# Shaping a minibinder against POP5

The target is POP5 from the Sarcocystidae, a protein subunit of the RNA-processing enzymes ribonuclease P and MRP.

Target sequence: MVRQKSRWVIGSVVWKEDVEKNRRVFLSPSNLQEALRAAVAECWGALGTAYLASSLRVAHVGQGDGPCPLFVLQVERAYCQELLAVLKAIRELGNQRCLISVVHVGGTLRSGRRELEELIKSVFLKQLEQVQASCKP

The site combines a helical surface, running from Leu109 to Cys135, with neighbouring strands and loops that carry His60, Pro67 and Val72. The binder has 64 residues and meets this site mainly through two helices.

Starting binder: SSFEAYKLLFDKALAVLKSAGLSDEEFVPKLDATHTIFSMRANGEFSPESAQKAFNEAKAVINQ

All structures and binding changes here are computed, with a structure prediction model scoring each variant's interface, and none is measured. Each step alters the template, meaning the best binder so far.

## 1. Lysine 18 and proline 29

We change lysine 18 to aspartate and proline 29 to lysine. Lys18, in the first helix, forms a salt bridge with target Glu117; Pro29, in the second, rests on target His60.

Predicted binding is essentially unchanged, and the template stays. Asp18 puts like charges together and Lys29 only grazes His60, but new packing nearby, including binder Phe27 and Leu31 against Glu117, may compensate.

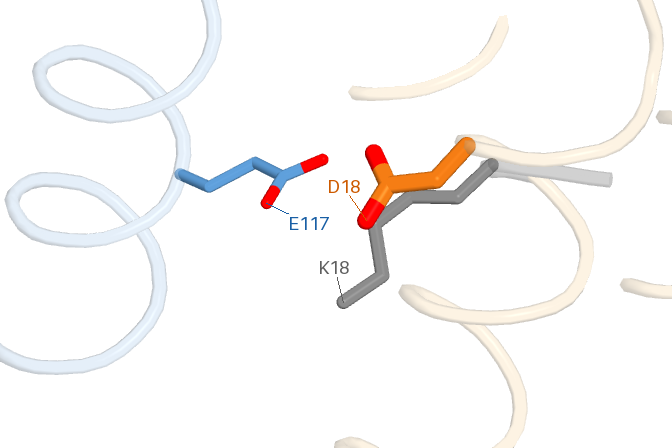
Lysine 18 to aspartate beside Glu117, with the old side chain gray, the new one orange and the target's residues blue. The close-ups each come from a single predicted structure, whose polar contacts are dashed; a bond that most other predictions lack is treated as absent in the text.

## 2. Threonine 36

We change threonine 36 to asparagine in the second helix, where the threonine only brushes target Gln63.

The score rates the two alike, so we keep the template. Asn36 is just as marginal a contact, as expected of a polar swap at the rim.

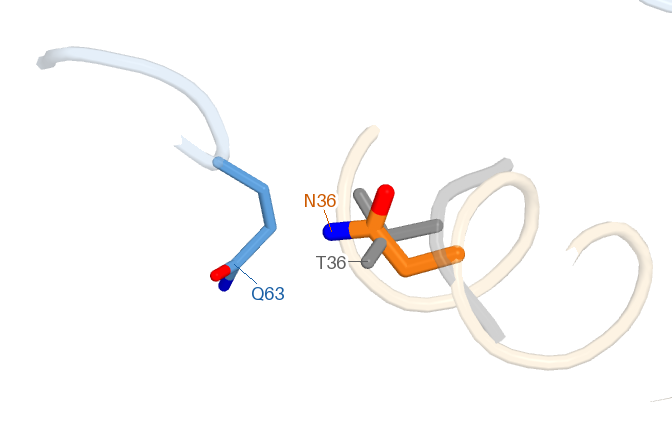
Threonine 36 to asparagine near target Gln63.

## 3. Serine 23

In the loop between the helices, we change serine 23 to tyrosine. Ser23 makes a backbone hydrogen bond to target Arg113.

This is predicted to diminish binding sharply and is discarded. The model cannot place the variant reliably. A bulky ring may suit this turn poorly, since serine often caps the start of a helix.

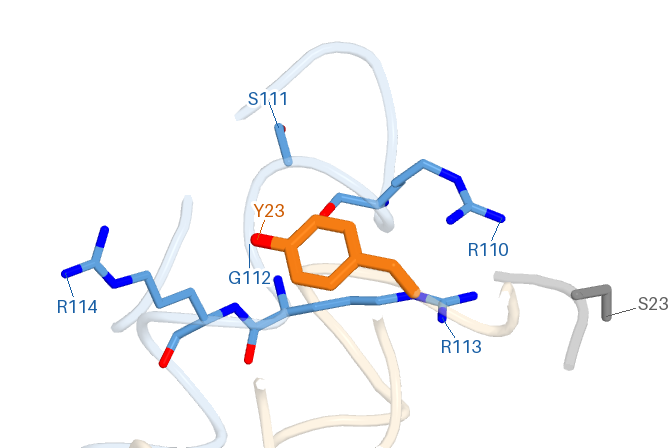
Serine 23 to tyrosine, laid onto the template's pose, near target Arg110, Arg113 and Arg114.

## 4. Valine 28 and histidine 35

We change valine 28 to glutamate and histidine 35 to glutamine. Val28 lies against target His60, Val72 and Leu116. His35 contacts target Ile120 and Phe124 and hydrogen-bonds to Gln127.

The variant is far inferior by the score and is dropped. Its position on the target is uncertain. Burying a charge among nonpolar groups could be costly, as could losing the ring's packing, but the effects cannot be separated.

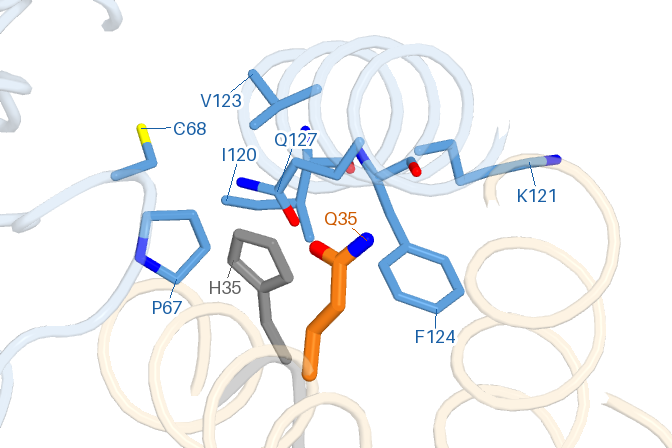
Histidine 35 to glutamine, laid onto the template's pose, near target Ile120, Phe124 and Gln127.

## 5. Leucine 14 and aspartate 24

Next come leucine 14 to isoleucine and aspartate 24 to glutamate. Leu14 touches target Lys121. Asp24, opening the second helix, packs against target Leu109, forms salt bridges with Arg110 and Arg113, and hydrogen-bonds to the Arg110 backbone.

The pair is predicted to bind much more weakly, so the template stands. No dependable complex emerges. Glutamate may reach too far for that polar network, or branched isoleucine may disturb the first helix.

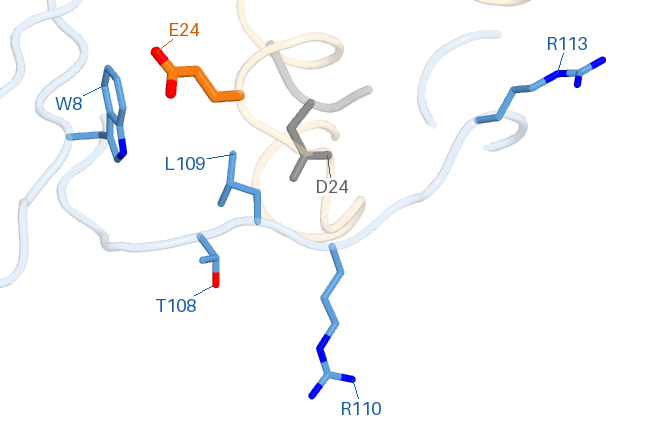
Aspartate 24 to glutamate beside target Leu109, Arg110 and Arg113.

## 6. Phenylalanine 3

We change phenylalanine 3 to histidine. Early in the first helix, Phe3 covers target Leu128, Glu129 and Gln132.

The score hardly moves, and the change is not kept. His3 loses Glu129 but retains the other contacts, suggesting that a smaller, more polar ring suffices here.

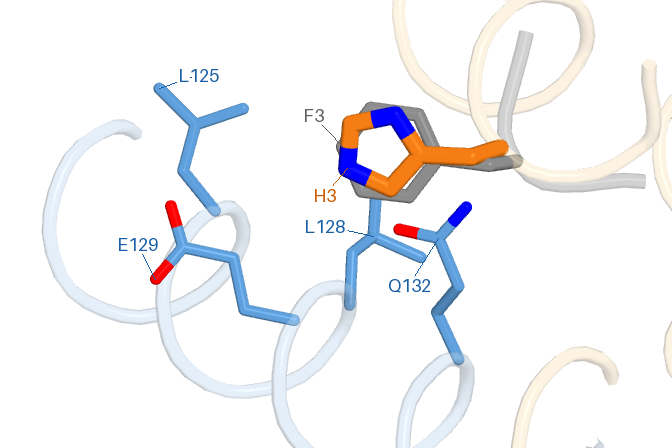
Phenylalanine 3 to histidine near target Leu128, Glu129 and Gln132.

## 7. Lysine 18 and leucine 22

We change lysine 18 to asparagine and leucine 22 to lysine. Lys18 pairs with target Glu117, while the loop residue Leu22 hydrogen-bonds through its backbone to target Arg113.

Predicted binding falls steeply, and both changes are rejected. The model finds no convincing placement. Step 1 tolerated losing Lys18, so suspicion falls on Lys22, which might unsettle the loop or repel the target's arginines, though it is untested alone.

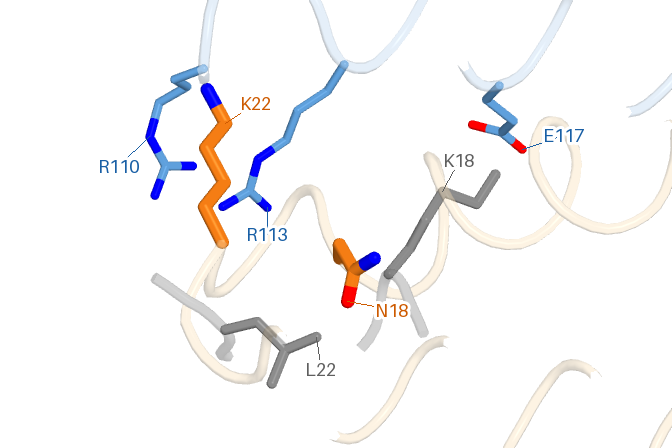
Lysine 18 to asparagine and leucine 22 to lysine, laid onto the template's pose, near target Arg110, Arg113 and Glu117.

## 8. Phenylalanine 38 and alanine 42

Late in the second helix, we change phenylalanine 38 to histidine and alanine 42 to valine. Phe38 meets target Phe124, and Ala42 lightly touches target Leu128 and Val131.

By the score this is greatly inferior, and we discard it. With no trustworthy arrangement to inspect, we can only suggest that histidine is too polar for this patch or valine too bulky.

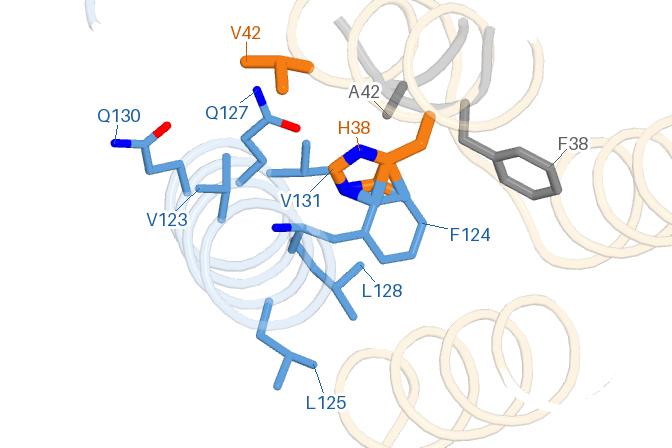
Phenylalanine 38 to histidine and alanine 42 to valine near target Phe124, Leu128 and Val131.

## 9. Phenylalanine 3 and proline 29

We change phenylalanine 3 to tyrosine and proline 29 to arginine. Phe3 lies over target Leu128, Glu129 and Gln132, and Pro29 against target His60.

Together they are predicted to boost binding, giving a new template. Both keep their partners. Binder Glu25 gains a salt bridge with target Arg57, while the loop's backbone bonds to Arg113 and binder Tyr6's contact with Phe124 disappear. These contacts do not clearly explain the gain, and neither change can be credited alone.

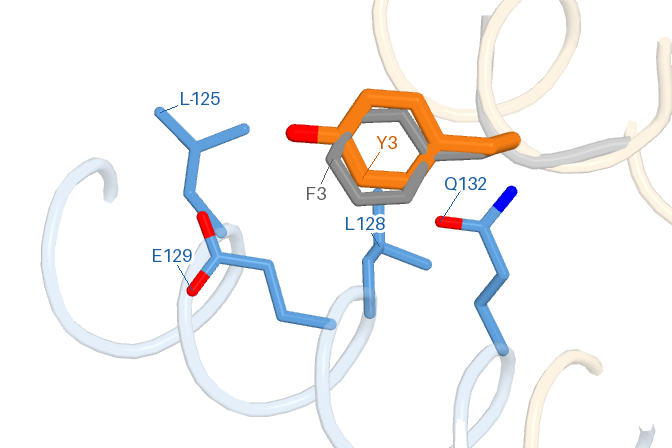
Phenylalanine 3 to tyrosine against target Leu128, Glu129 and Gln132.

## 10. Phenylalanine 10

We change phenylalanine 10 to tryptophan. From the first helix, Phe10 contacts target Ile120, Lys121 and Phe124.

Binding is predicted to stay about level, so Phe10 remains. Trp10 reaches the same residues, with small contact gains and losses elsewhere. The larger ring apparently fits without adding much.

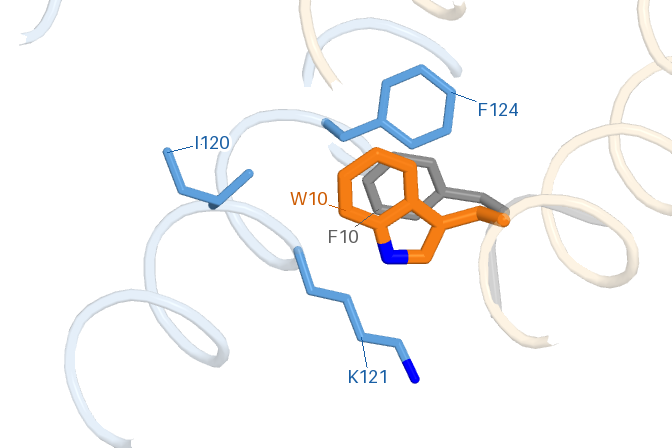
Phenylalanine 10 to tryptophan against target Ile120, Lys121 and Phe124.

## 11. Threonine 36 and methionine 40

We change threonine 36 to asparagine and methionine 40 to arginine. Thr36 skims target Gln63; Met40, a turn further along, has no consistent target partner.

The result is comparable by the score and is not adopted. Asn36 grazes target Gly64 and Asp65, and Arg40 finds no lasting contact. Both probably sit too far out to matter much.

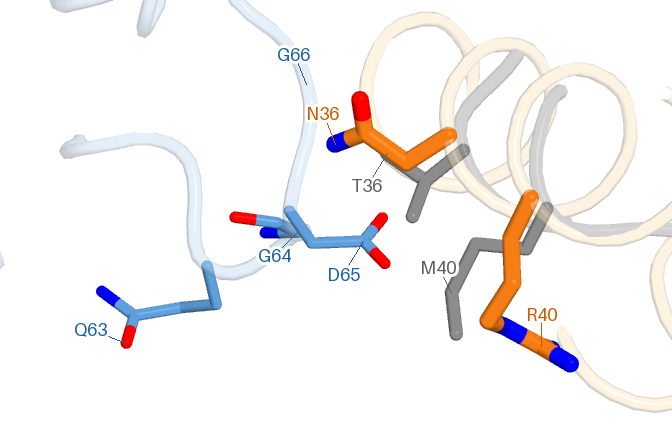
Threonine 36 to asparagine and methionine 40 to arginine near the target loop from Gln63 to Gly66.

## 12. Aspartates 24 and 32

We change aspartate 24 to phenylalanine and aspartate 32 to histidine. Asp24 engages target Arg110 and Arg113, and Asp32 hydrogen-bonds to target His60.

Much weaker binding is predicted, and the template holds. Phe24 packs against target Leu109 and Arg113, and His32 against His60 and Gly62, but the aspartates' salt bridges and hydrogen bonds are gone. Packing seems a poor substitute, though either change could dominate.

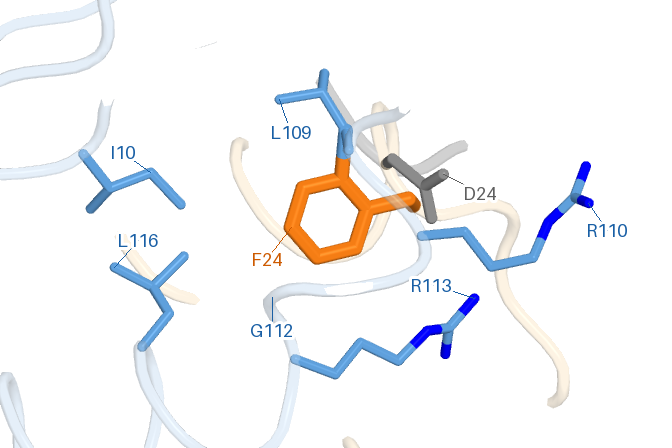
Aspartate 24 to phenylalanine near target Leu109, Arg110 and Arg113.

## 13. Glutamate 25 and threonine 36

We change glutamate 25 to isoleucine and threonine 36 to asparagine. Glu25, early in the second helix, pairs with target Arg57 and touches Leu109. Thr36 barely reaches target Gln63.

This variant is predicted to bind more tightly and becomes the template. Ile25 settles against target Val72 and Leu109, and Asn36 against Gly64. Binder Arg29 gains a hydrogen bond to the target's Ala59 backbone, while binder His35 loses its bond to Gln127. Asn36 made no difference earlier, which points to nonpolar packing by Ile25, although that change is never tested alone.

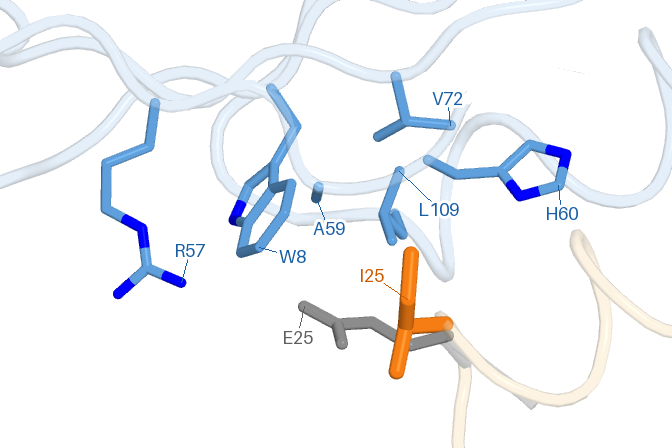
Glutamate 25 to isoleucine near target Arg57, Val72 and Leu109.

## 14. Aspartate 24

We change aspartate 24 to threonine. Asp24 still holds both target arginines, Arg110 and Arg113, and the Arg110 backbone.

This alone is predicted to diminish binding greatly, so Asp24 stays. Thr24 packs against the same neighbours but makes neither the salt bridges nor the hydrogen bond. Together with steps 5 and 12, this suggests that the spot needs a negative charge on a short side chain.

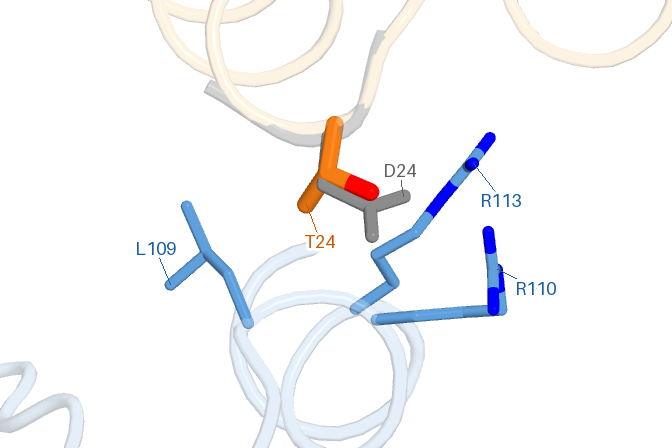
Aspartate 24 to threonine beside target Leu109, Arg110 and Arg113.

## 15. Tyrosine 6 and asparagine 36

We change tyrosine 6 to leucine and asparagine 36 to histidine. Tyr6, in the first helix, spans target Phe124 and Leu128; Asn36 touches target Gly64.

The score shows no real difference, leaving the template in place. Leu6 retains only Leu128, and His36 meets target Gln63. A smaller nonpolar group seems adequate at position 6.

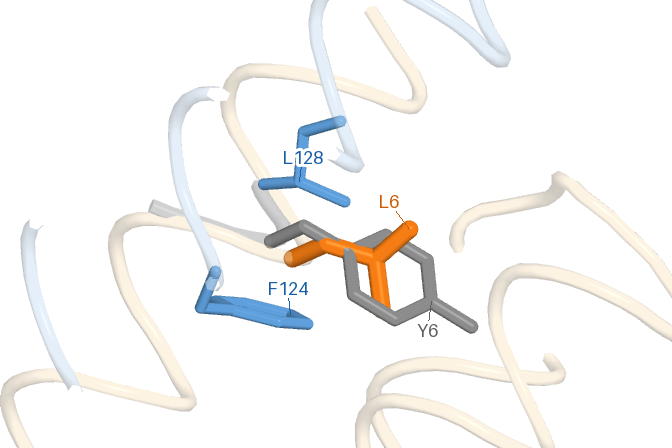
Tyrosine 6 to leucine near target Phe124 and Leu128.

## 16. Tyrosine 6 and phenylalanine 38

We change tyrosine 6 to glutamate and phenylalanine 38 to leucine. Both rings contact target Phe124, and Tyr6 also reaches Leu128.

The combination proves far inferior by the score and is set aside. Glu6 touches only Leu128, Leu38 still meets Phe124, and binder Ser39 loses a hydrogen bond to target Gln127. A charge on this nonpolar patch, the missing ring at position 38, or both may be responsible.

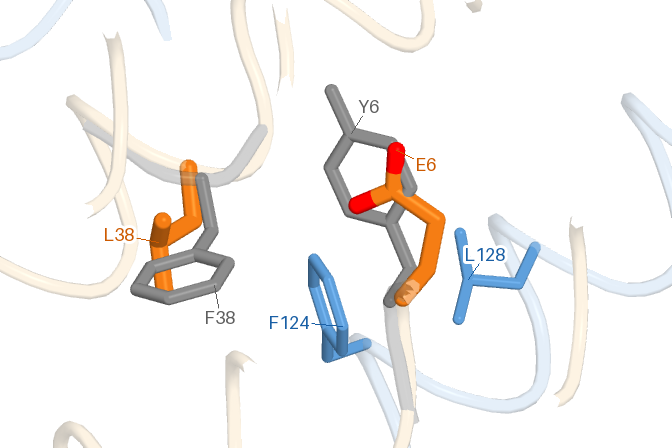
Tyrosine 6 to glutamate and phenylalanine 38 to leucine near target Phe124 and Leu128.

## 17. Aspartate 32

We change aspartate 32 to lysine. Midway along the second helix, Asp32 hydrogen-bonds to target His60 and packs against Leu70.

The variant is predicted to bind more weakly and is not kept. Lys32 contacts target Asp65 and Leu70 but leaves His60, and binder Arg29 loses its bond to target Ala59. A short hydrogen-bond acceptor probably suits this strand better.

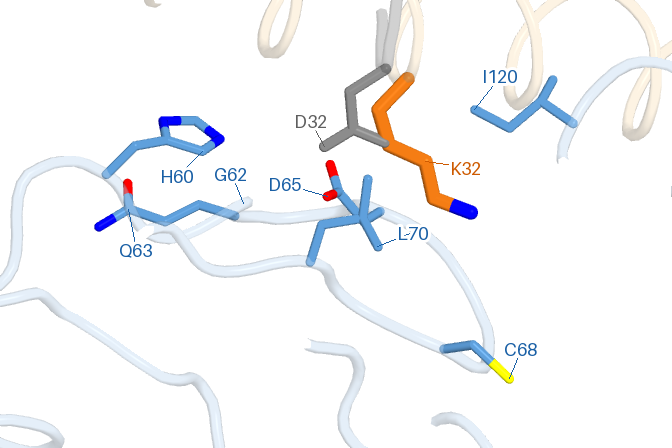
Aspartate 32 to lysine near target His60, Asp65 and Leu70.

## 18. Histidine 35

We change histidine 35 to leucine. In this template, His35 lies against target Ile120 and Phe124 without a hydrogen bond to Gln127.

Leucine is superior by the score and enters the template. It keeps both contacts and adds target Pro67, which binder Ser39 now touches too. A nonpolar side chain likely matches this largely hydrophobic pocket better.

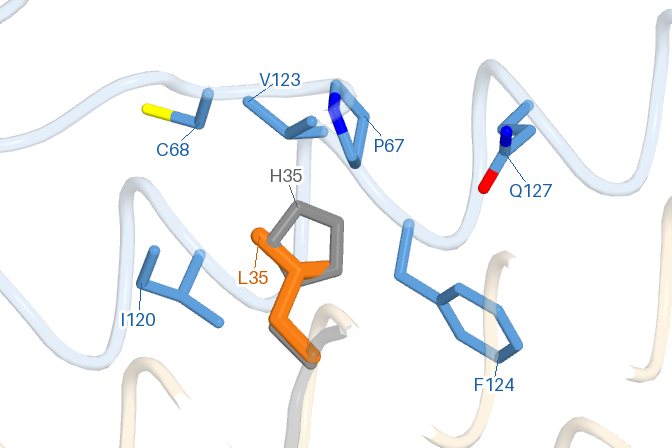
Histidine 35 to leucine among target Pro67, Ile120 and Phe124.

## 19. Tyrosine 3 and leucine 35

We change tyrosine 3 to phenylalanine and leucine 35 to histidine, restoring two starting residues. Tyr3 covers target Leu128, Glu129 and Gln132; Leu35 contacts target Pro67, Ile120 and Phe124.

The reversal is predicted to diminish binding, so the template is retained. Phe3 keeps the same partners, while His35 regains the Gln127 hydrogen bond but loses Pro67. As in step 18, nonpolar packing seems more valuable here, although position 3 may contribute.

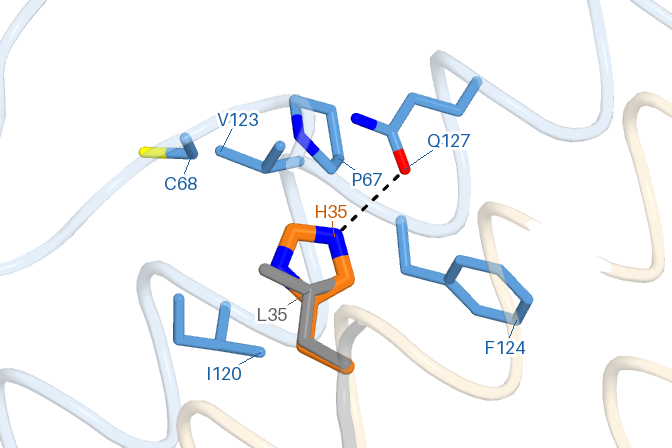
Leucine 35 to histidine near target Pro67, Ile120, Phe124 and Gln127.

## What the predictions favor

The best design comes from step 18 and carries Tyr3, Ile25, Arg29, Leu35 and Asn36. Its interface is modelled with confidence, and it is predicted to bind far more tightly than the starting binder.

Final binder: SSYEAYKLLFDKALAVLKSAGLSDIEFVRKLDATLNIFSMRANGEFSPESAQKAFNEAKAVINQ

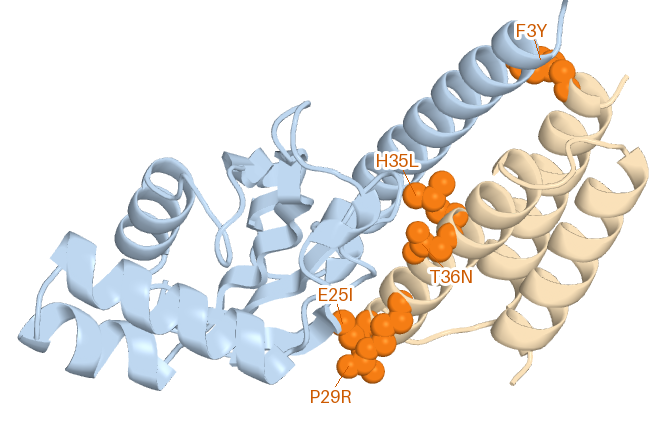
The final complex, with the target pale blue, the binder pale orange and side chains that differ from the start as orange spheres.

The predictions favor two acidic anchors on the binder: Asp24 against target Arg110 and Arg113, and Asp32 against target His60. Around them they favor nonpolar side chains, with Ile25 by target Leu109, Val28 and Leu31 on Leu116, and Leu35 among Pro67, Ile120 and Phe124. Binder Arg29 adds a hydrogen bond to the target's Ala59 backbone.

Further along, the target's Phe124 and Leu128 are covered by binder rings at positions 3, 6, 10, 38 and 46. There is latitude here for histidine at 3, leucine at 6 or tryptophan at 10, and the rim positions 36 and 40 also appear tolerant.

The clearest things to avoid are removing the charge at binder position 24, reversing it at 32, and putting a bulky ring at 23. Paired changes also caution against charges at 6, 22 and 28, and against replacing Phe38.